# A minibinder for a cyanobacterial VbhA domain protein

The starting design is a helical minibinder of 94 residues, modelled against an antitoxin VbhA domain-containing protein from Cyanophyceae.

Target sequence, possibly one domain of the protein: MTRIRDVVQKALASGYLTVEAENQLRRLLTTRYDLEDLNAFMTLQEAAMNGNVRQESRERCGIK

Starting binder: SERIRKEMLELIKYIQENELSPEKTVELVLEFLKDKSAEQIDIAKRVVAGAMKKAEKEAEEAGENPVDKPSMKALVLIYNVVAKKLGERVKEEN

This is the structural model for those sequences.
Amino acid sequence: MTRIRDVVQKALASGYLTVEAENQLRRLLTTRYDLEDLNAFMTLQEAAMNGNVRQESRERCGIK
Amino acid sequence: SERIRKEMLELIKYIQENELSPEKTVELVLEFLKDKSAEQIDIAKRVVAGAMKKAEKEAEEAGENPVDKPSMKALVLIYNVVAKKLGERVKEEN
């Protein structure tokens, strides 16, 4: 079963967060998750906010 | 964008302080976002993510599990609504 940490690890390793991965994370956040998964999610969001991970959704709209 | 950030923070505070139901939370957040561009919704999403980080840190400093806290549960719901709307608006604008 795919967990939030798995999706996060893939995005961090590639440096690229796809729309599909964002949708998957949104769905996983509606399920039971633990502190490790929440921390992973927060790490990914911080990386995206500081530019260390590129986001497909922002690039397709011209948002930096 | 400073205006959007302030408005989103005020909405988060209102939802949490009044302990709104999930249904009312969704309604208010969607109403806030309805006239916003994808760029503005992205700003709102980043604000919610920042609030989640702050709430996580506060829970950890108190020796509590943030996953179980009502304040975090509200933020996760708000995040999901904002993130879903962002995806829809990005698609509409492209």
């Amino acid at each position: 079963m795919t967990r939030i940490r798995d999706v996060v690890q893939k995005a961090l390793a590639s440096g690229y967060l796809t729309v599909e991965a964002e949708n998957q994370l949104r769905r996983l956040l509606t399920t039971r998750y633990d502190l490790e998964d929440l921390n992973a999610f927060m790490t990914l969001q911080e990386a995206a906010m500081n530019g260390n991970v590129r986001q497909e959704s922002r690039e397709r709209c011209g948002i930096k | 964008s400073e205006r959007i950030r302030k408005e989103m923070l005020e909405l988060i505070k209102y939802i949490q302080e009044n302990e709104l139901s999930p249904e009312k939370t969704v309604e208010l957040v969607l109403e806030f976002l309805k006239d916003k561009s994808a760029e503005q919704i992205d700003i709102a999403k980043r604000v919610v993510a920042g609030a989640m980080k702050k709430a996580e840190k506060e829970a950890e400093e108190a020796g509590e599990n943030p996953v179980d806290k009502p304040s975090m549960k509200a933020l996760v719901l708000i995040y999901n609504v904002v993130a879903k709307k962002l995806g829809e608006r990005v698609k509409e604008e492209n």

The binder meets the target with helix 3, helix 4 and the loop between them. Its Met52, Val67, Met72, Val76 and Tyr79 cover a hydrophobic surface that includes target Leu29, Leu35, Leu38, Phe41 and Met42. Binder Asp42, Lys45 and Lys53 form salt bridges with target Arg58, Glu22 and Glu46, respectively.

However plausible they look, all structures and binding effects here are computed, not measured. Each step makes one mutation in the parent sequence, meaning the best binder so far.

## Along helices 3 and 4

Does mutating lysine 84 to tryptophan help or harm binding? It harms predicted binding greatly. Lys84, on helix 4, rests against target Arg26, whereas the mutant cannot be placed reliably on the target. The bulky ring may not fit, but there are no dependable contacts to confirm this. Lysine stays.

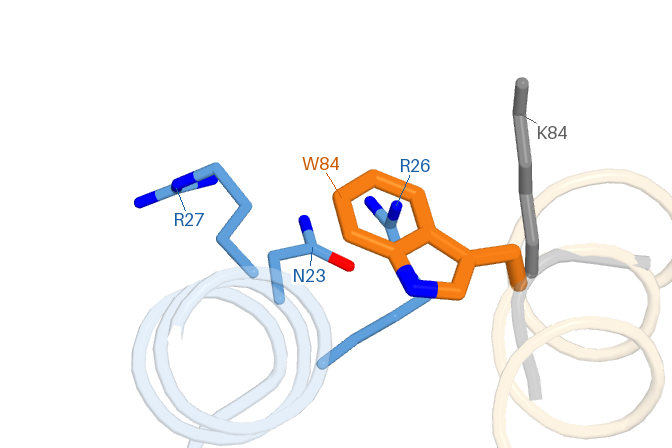
Lysine 84 to tryptophan, overlaid on the parent's pose, with the old side chain gray, the new one orange and target Asn23, Arg26 and Arg27 blue. Dashes in these pictures mark polar contacts in a single prediction; the text follows the consensus of the predictions, so the two can differ.

Does methionine 52 to leucine undermine what the parent sequence does well? Yes, it is predicted to weaken binding. From helix 3, Met52 reaches target Phe41 and Met42, while leucine touches only Met42. The shorter, branched side chain probably covers this patch less well, and methionine is retained.

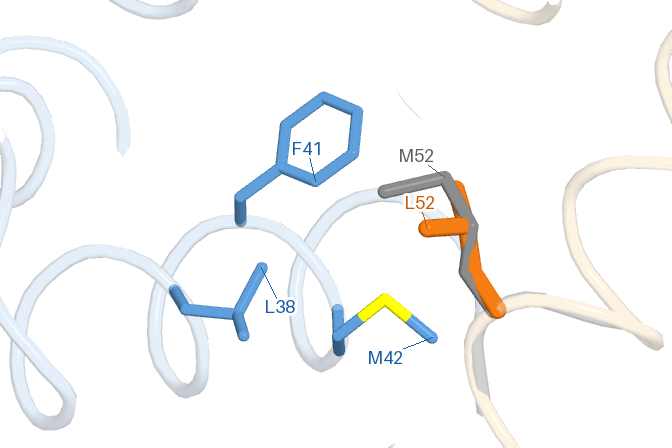
Methionine 52 to leucine, beside target Leu38, Phe41 and Met42.

After mutating asparagine 80 to glutamate, does binding go down? No, it stays about level in the prediction. This helix 4 position already touches target Arg26, and glutamate adds a salt bridge to it and a contact with target Thr30. The cost of stripping water from the charge may cancel that gain. The parent sequence is unchanged.

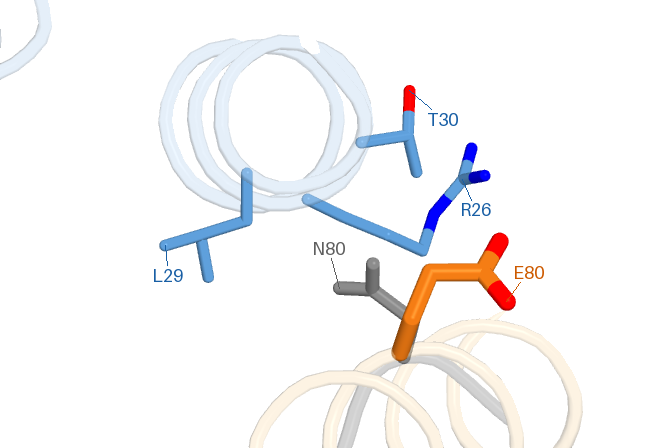
Asparagine 80 to glutamate, with target Arg26, Leu29 and Thr30.

If we change alanine 38 to lysine, does binding drop? Yes, computed binding drops. Either residue at this helix 3 position lies against target Cys61, so the contacts do not explain the loss. Alanine is kept.

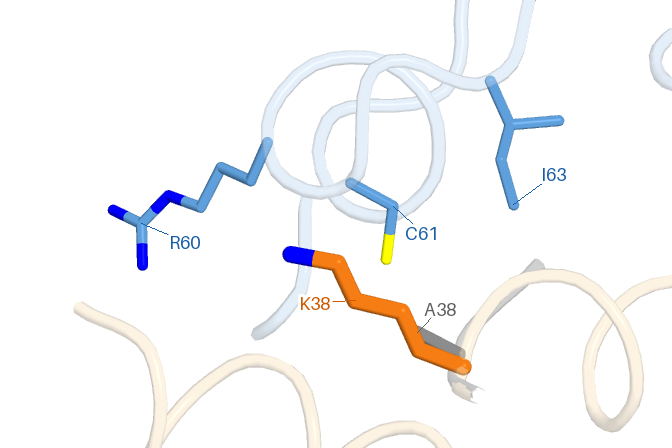
Alanine 38 to lysine, near target Arg60, Cys61 and Ile63.

Would glutamate 39 to valine compromise the binder's hold? Yes, the hold is expected to loosen. Glu39, on helix 3, touches target Ile63. Valine might seem a natural partner for isoleucine, but the mutant's position on the target is uncertain. Valine's poor fit to helices is one possible cause, and the mutation is set aside.

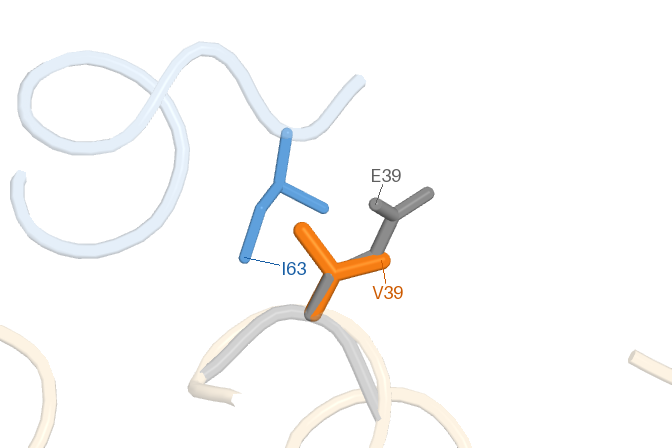
Glutamate 39 to valine, overlaid on the parent's pose beside target Ile63.

## Helix 3 and the following loop

Does glutamate 56 to methionine help or harm? It helps predicted binding greatly. Glu56, on helix 3, only grazes target Leu35, Leu38, Asn39 and Met42. Methionine settles against the last three, and binder Asn80 gains contact with target Leu29. A flexible, nonpolar side chain probably suits this largely hydrophobic patch much better than a charge does. This variant becomes the parent sequence.

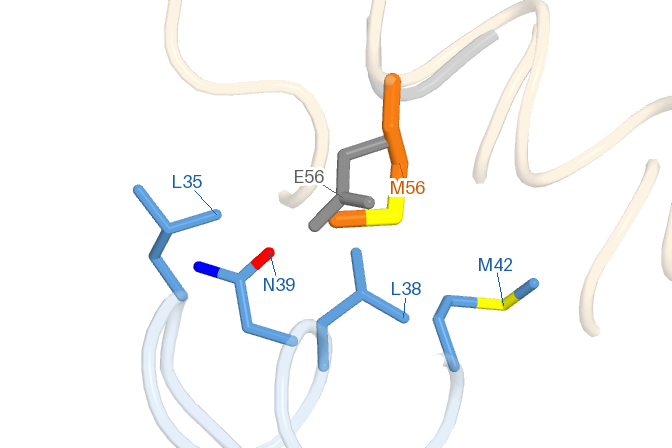
Glutamate 56 to methionine, among target Leu35, Leu38, Asn39 and Met42.

Does lysine 53 to leucine undermine the new parent? No, its modelled binding keeps pace. This helix 3 position trades a salt bridge with target Glu46 for nonpolar contact with that residue and target Met42. Binder Tyr79 also loses a hydrogen bond to target Gln45. Gains and losses appear to balance, and lysine stays.

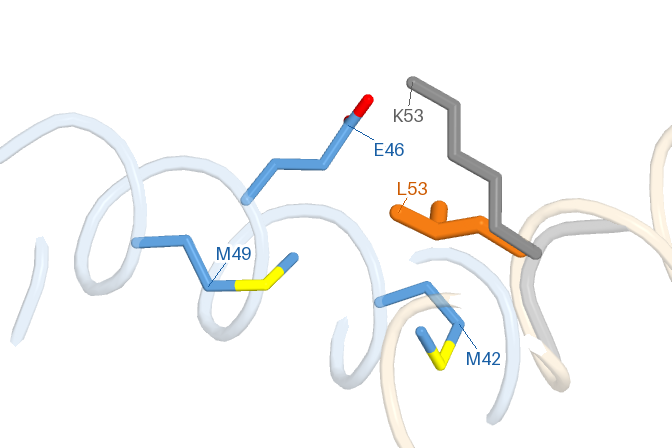
Lysine 53 to leucine, with target Met42, Glu46 and Met49.

Once we mutate asparagine 65 to tyrosine, does binding fall? Yes, predicted binding falls sharply. Asn65, in the loop, just brushes target Leu35. Tyrosine lies against that leucine and hydrogen bonds to its backbone, but binder Pro66 loses contact with target Leu38. The ring may disturb the loop, although the contacts alone hardly explain so large a loss. The mutation is dropped.

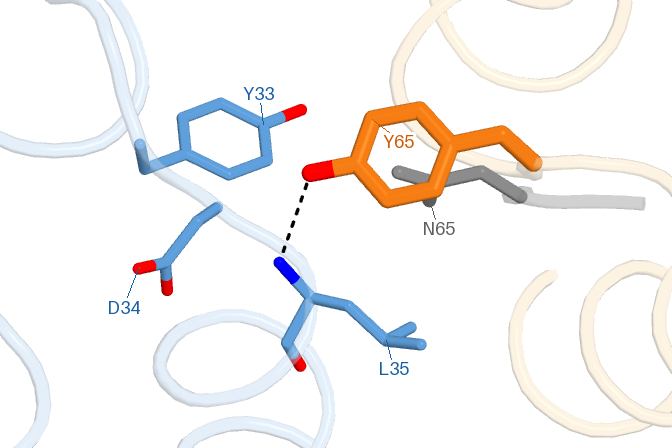
Asparagine 65 to tyrosine, beside target Tyr33, Asp34 and Leu35.

## The middle of helix 3

If we mutate alanine 49 to methionine, does binding go down? No, it is predicted to hold steady. Binder Ala49 touches only the target's Met49, and the longer side chain also reaches target Phe41, Met42 and Gln45. However, binder Pro66 leaves target Leu38, and binder Tyr79 loses its contact and hydrogen bond with target Gln45. These losses may offset the extra reach, and alanine remains.

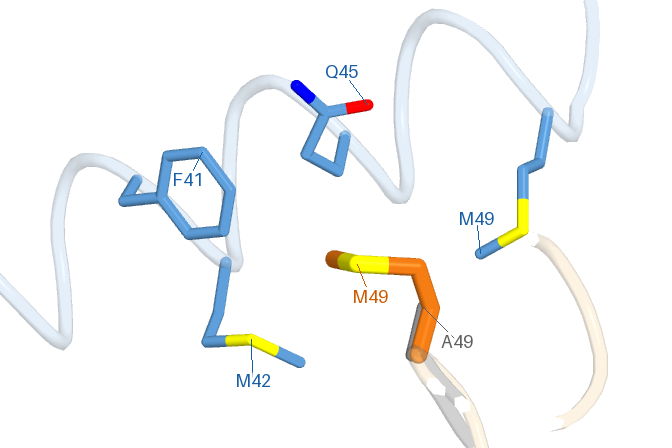
Alanine 49 to methionine, facing target Phe41, Met42, Gln45 and Met49.

Would alanine 49 to phenylalanine compromise the hold? No, the hold is expected to tighten. The ring keeps alanine's contact with target Met49 and extends over target Met42, Gln45 and Glu46. Binder Lys45 and Tyr79 now also touch target Met49, and binder Lys53 meets target Met42.

In exchange, binder Met52, Pro66 and Tyr79 lose target Phe41, Leu38 and Leu29, respectively. Since methionine brings no net gain here, the flat, rigid ring probably matters more than added reach alone. Phe49 joins Met56 in the parent sequence.

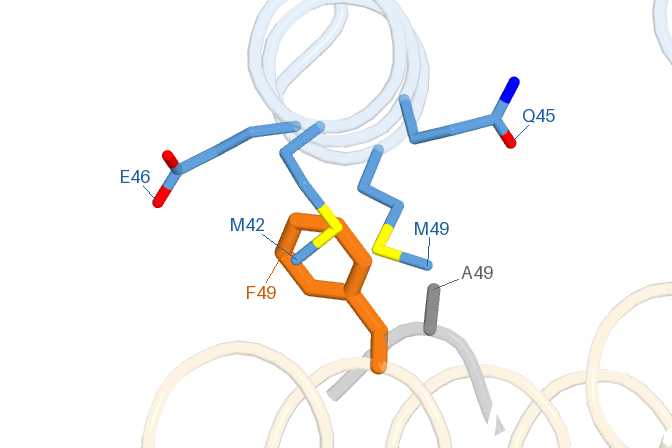
Alanine 49 to phenylalanine, facing target Met42, Gln45, Glu46 and Met49.

Does phenylalanine 49 to arginine help or harm? It harms computed binding severely. Of the ring's partners, arginine keeps only target Gln45. Binder Lys45, Lys53 and Tyr79 also lose target Met49, Met42 and Gln45, respectively. No salt bridge forms with target Glu46, and a charge seems poorly suited to lying between the target's methionines. Phenylalanine stays.

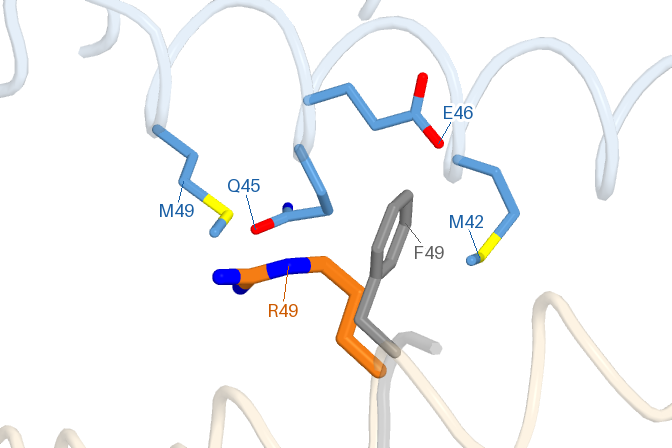
Phenylalanine 49 to arginine, with target Met42, Gln45, Glu46 and Met49.

## The face of helix 4

Does alanine 83 to aspartate undermine the parent sequence? No, it builds on it, with better predicted binding. Ala83 has no lasting contact with the target, while aspartate forms salt bridges with target Arg26 and Arg58. Binder Leu86 and Val90 also meet target Arg58, and binder Glu93 pairs with target Arg60.

These gains apparently outweigh the nearby negative charge of target Glu22 and several losses: binder Asp42 gives up its bridge to target Arg58, and binder Tyr79 and Val90 leave target Met49 and Cys61, respectively. Asp83 is carried forward.

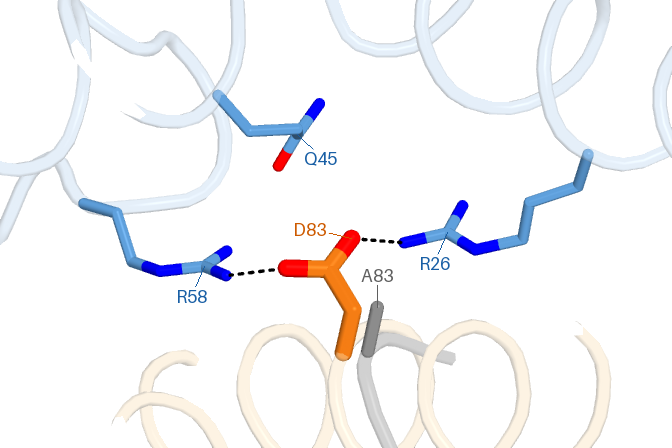
Alanine 83 to aspartate, near target Arg26, Gln45 and Arg58.

## Helix 3, the loop and the C-terminus

After mutating lysine 53 to glutamine, does binding decline? No, modelled binding stays about level. Lysine touches target Met42 and pairs with target Glu46, while glutamine scarcely reaches either. Together with the leucine result, this suggests that the salt bridge adds little overall. The parent keeps lysine.

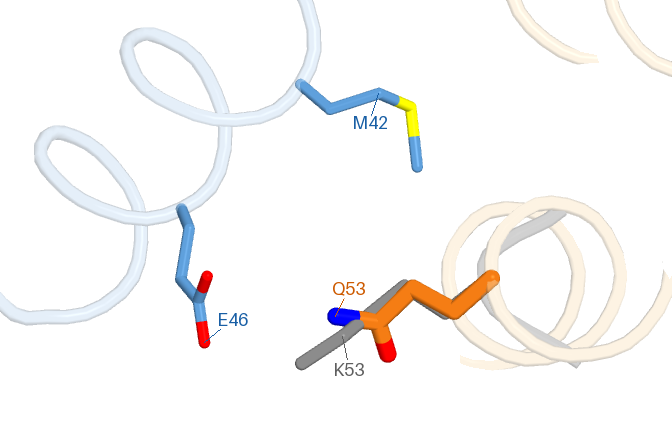
Lysine 53 to glutamine, beside target Met42 and Glu46.

If we change proline 66 to methionine, does binding drop? No, it holds steady in the prediction. The loop proline touches target Leu35, and methionine finds no stable partner. Binder Met56 picks up target Leu35 while releasing target Asn39, which may compensate. Proline is retained.

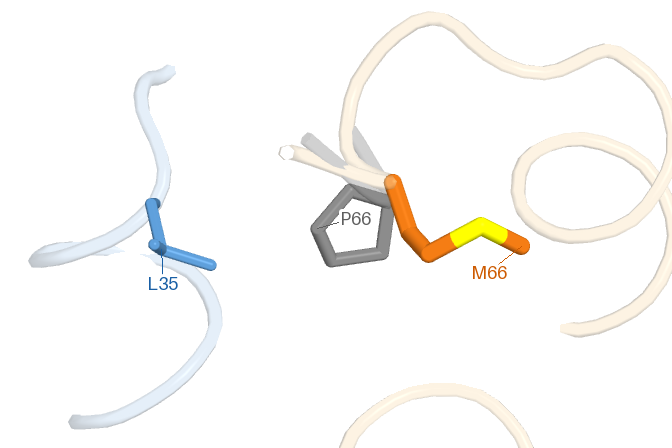
Proline 66 to methionine, near target Leu35.

Would phenylalanine 49 to serine compromise the hold? Yes, a weaker hold is predicted. Serine touches only target Met49, and binder Lys45 loses contact with that residue while binder Arg46 loses a hydrogen bond to its backbone. Binder Val90 also leaves target Arg60. Binder Met52 and Pro66 regain target Phe41 and Leu38, but this apparently cannot replace the ring's broad coverage. Phenylalanine is kept.

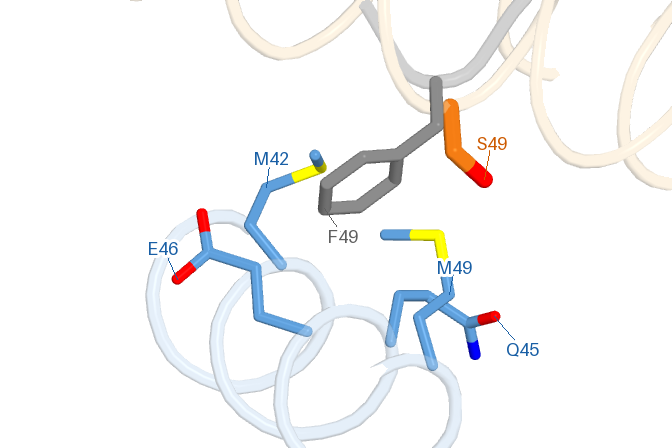
Phenylalanine 49 to serine, facing target Met42, Gln45, Glu46 and Met49.

Does asparagine 94 to glutamine help or harm? Neither, really, as predicted binding is about the same. At the binder's C-terminus, both residues touch target Arg60 and hydrogen bond to the backbone of target Glu59. Binder Val90 and Glu93 lose their interactions with target Arg60 at little apparent cost. Asparagine stays.

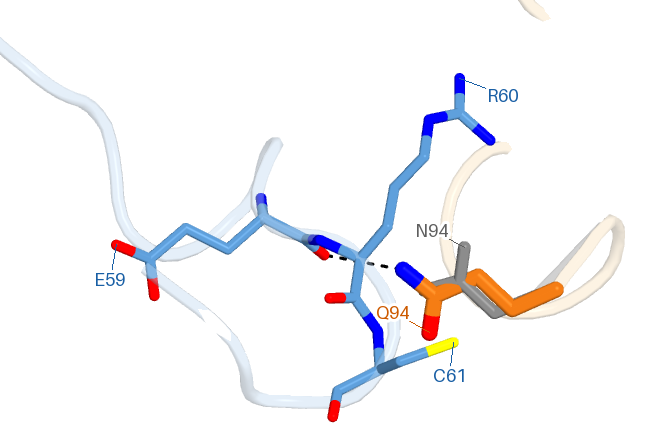
Asparagine 94 to glutamine, beside target Glu59, Arg60 and Cys61.

## The whole interface

The best design combines glutamate 56 to methionine, alanine 49 to phenylalanine and alanine 83 to aspartate. Its predicted binding is far better than the starting design's, and its interface is modelled with confidence.

Final binder: SERIRKEMLELIKYIQENELSPEKTVELVLEFLKDKSAEQIDIAKRVVFGAMKKAMKEAEEAGENPVDKPSMKALVLIYNVVDKKLGERVKEEN

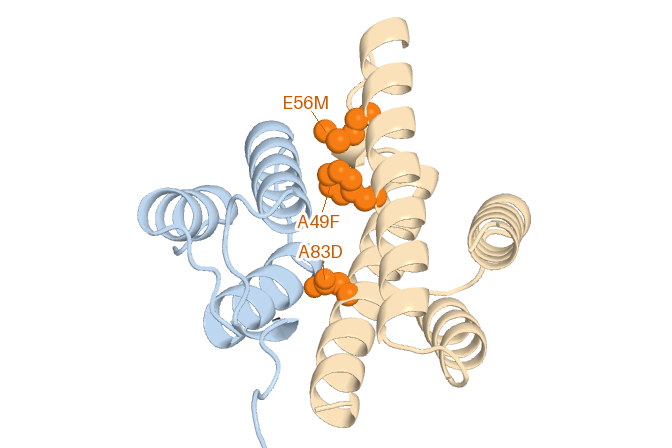
The final complex, with the target pale blue, the binder pale orange and the side chains that differ from the start as orange spheres.

The predictions favor nonpolar coverage of the target surface around Leu38, Met42 and Met49. On binder helix 3, that means an aromatic ring at 49 and long, flexible methionines at 52 and 56. On helix 4, they favor a short acidic side chain at 83 to pair with target Arg26 and Arg58. Binder Val67, Met72, Val76 and Tyr79 complete the hydrophobic face, though no step tests them. Binder positions 53, 66, 80 and 94 tolerate the mutations tried without benefiting.

The predictions disfavor arginine or serine at binder position 49, leucine at 52, tyrosine at 65, tryptophan at 84, lysine at 38 and valine at 39. An added contact does not ensure better predicted binding, so weigh each one against what the rest of the interface gives up.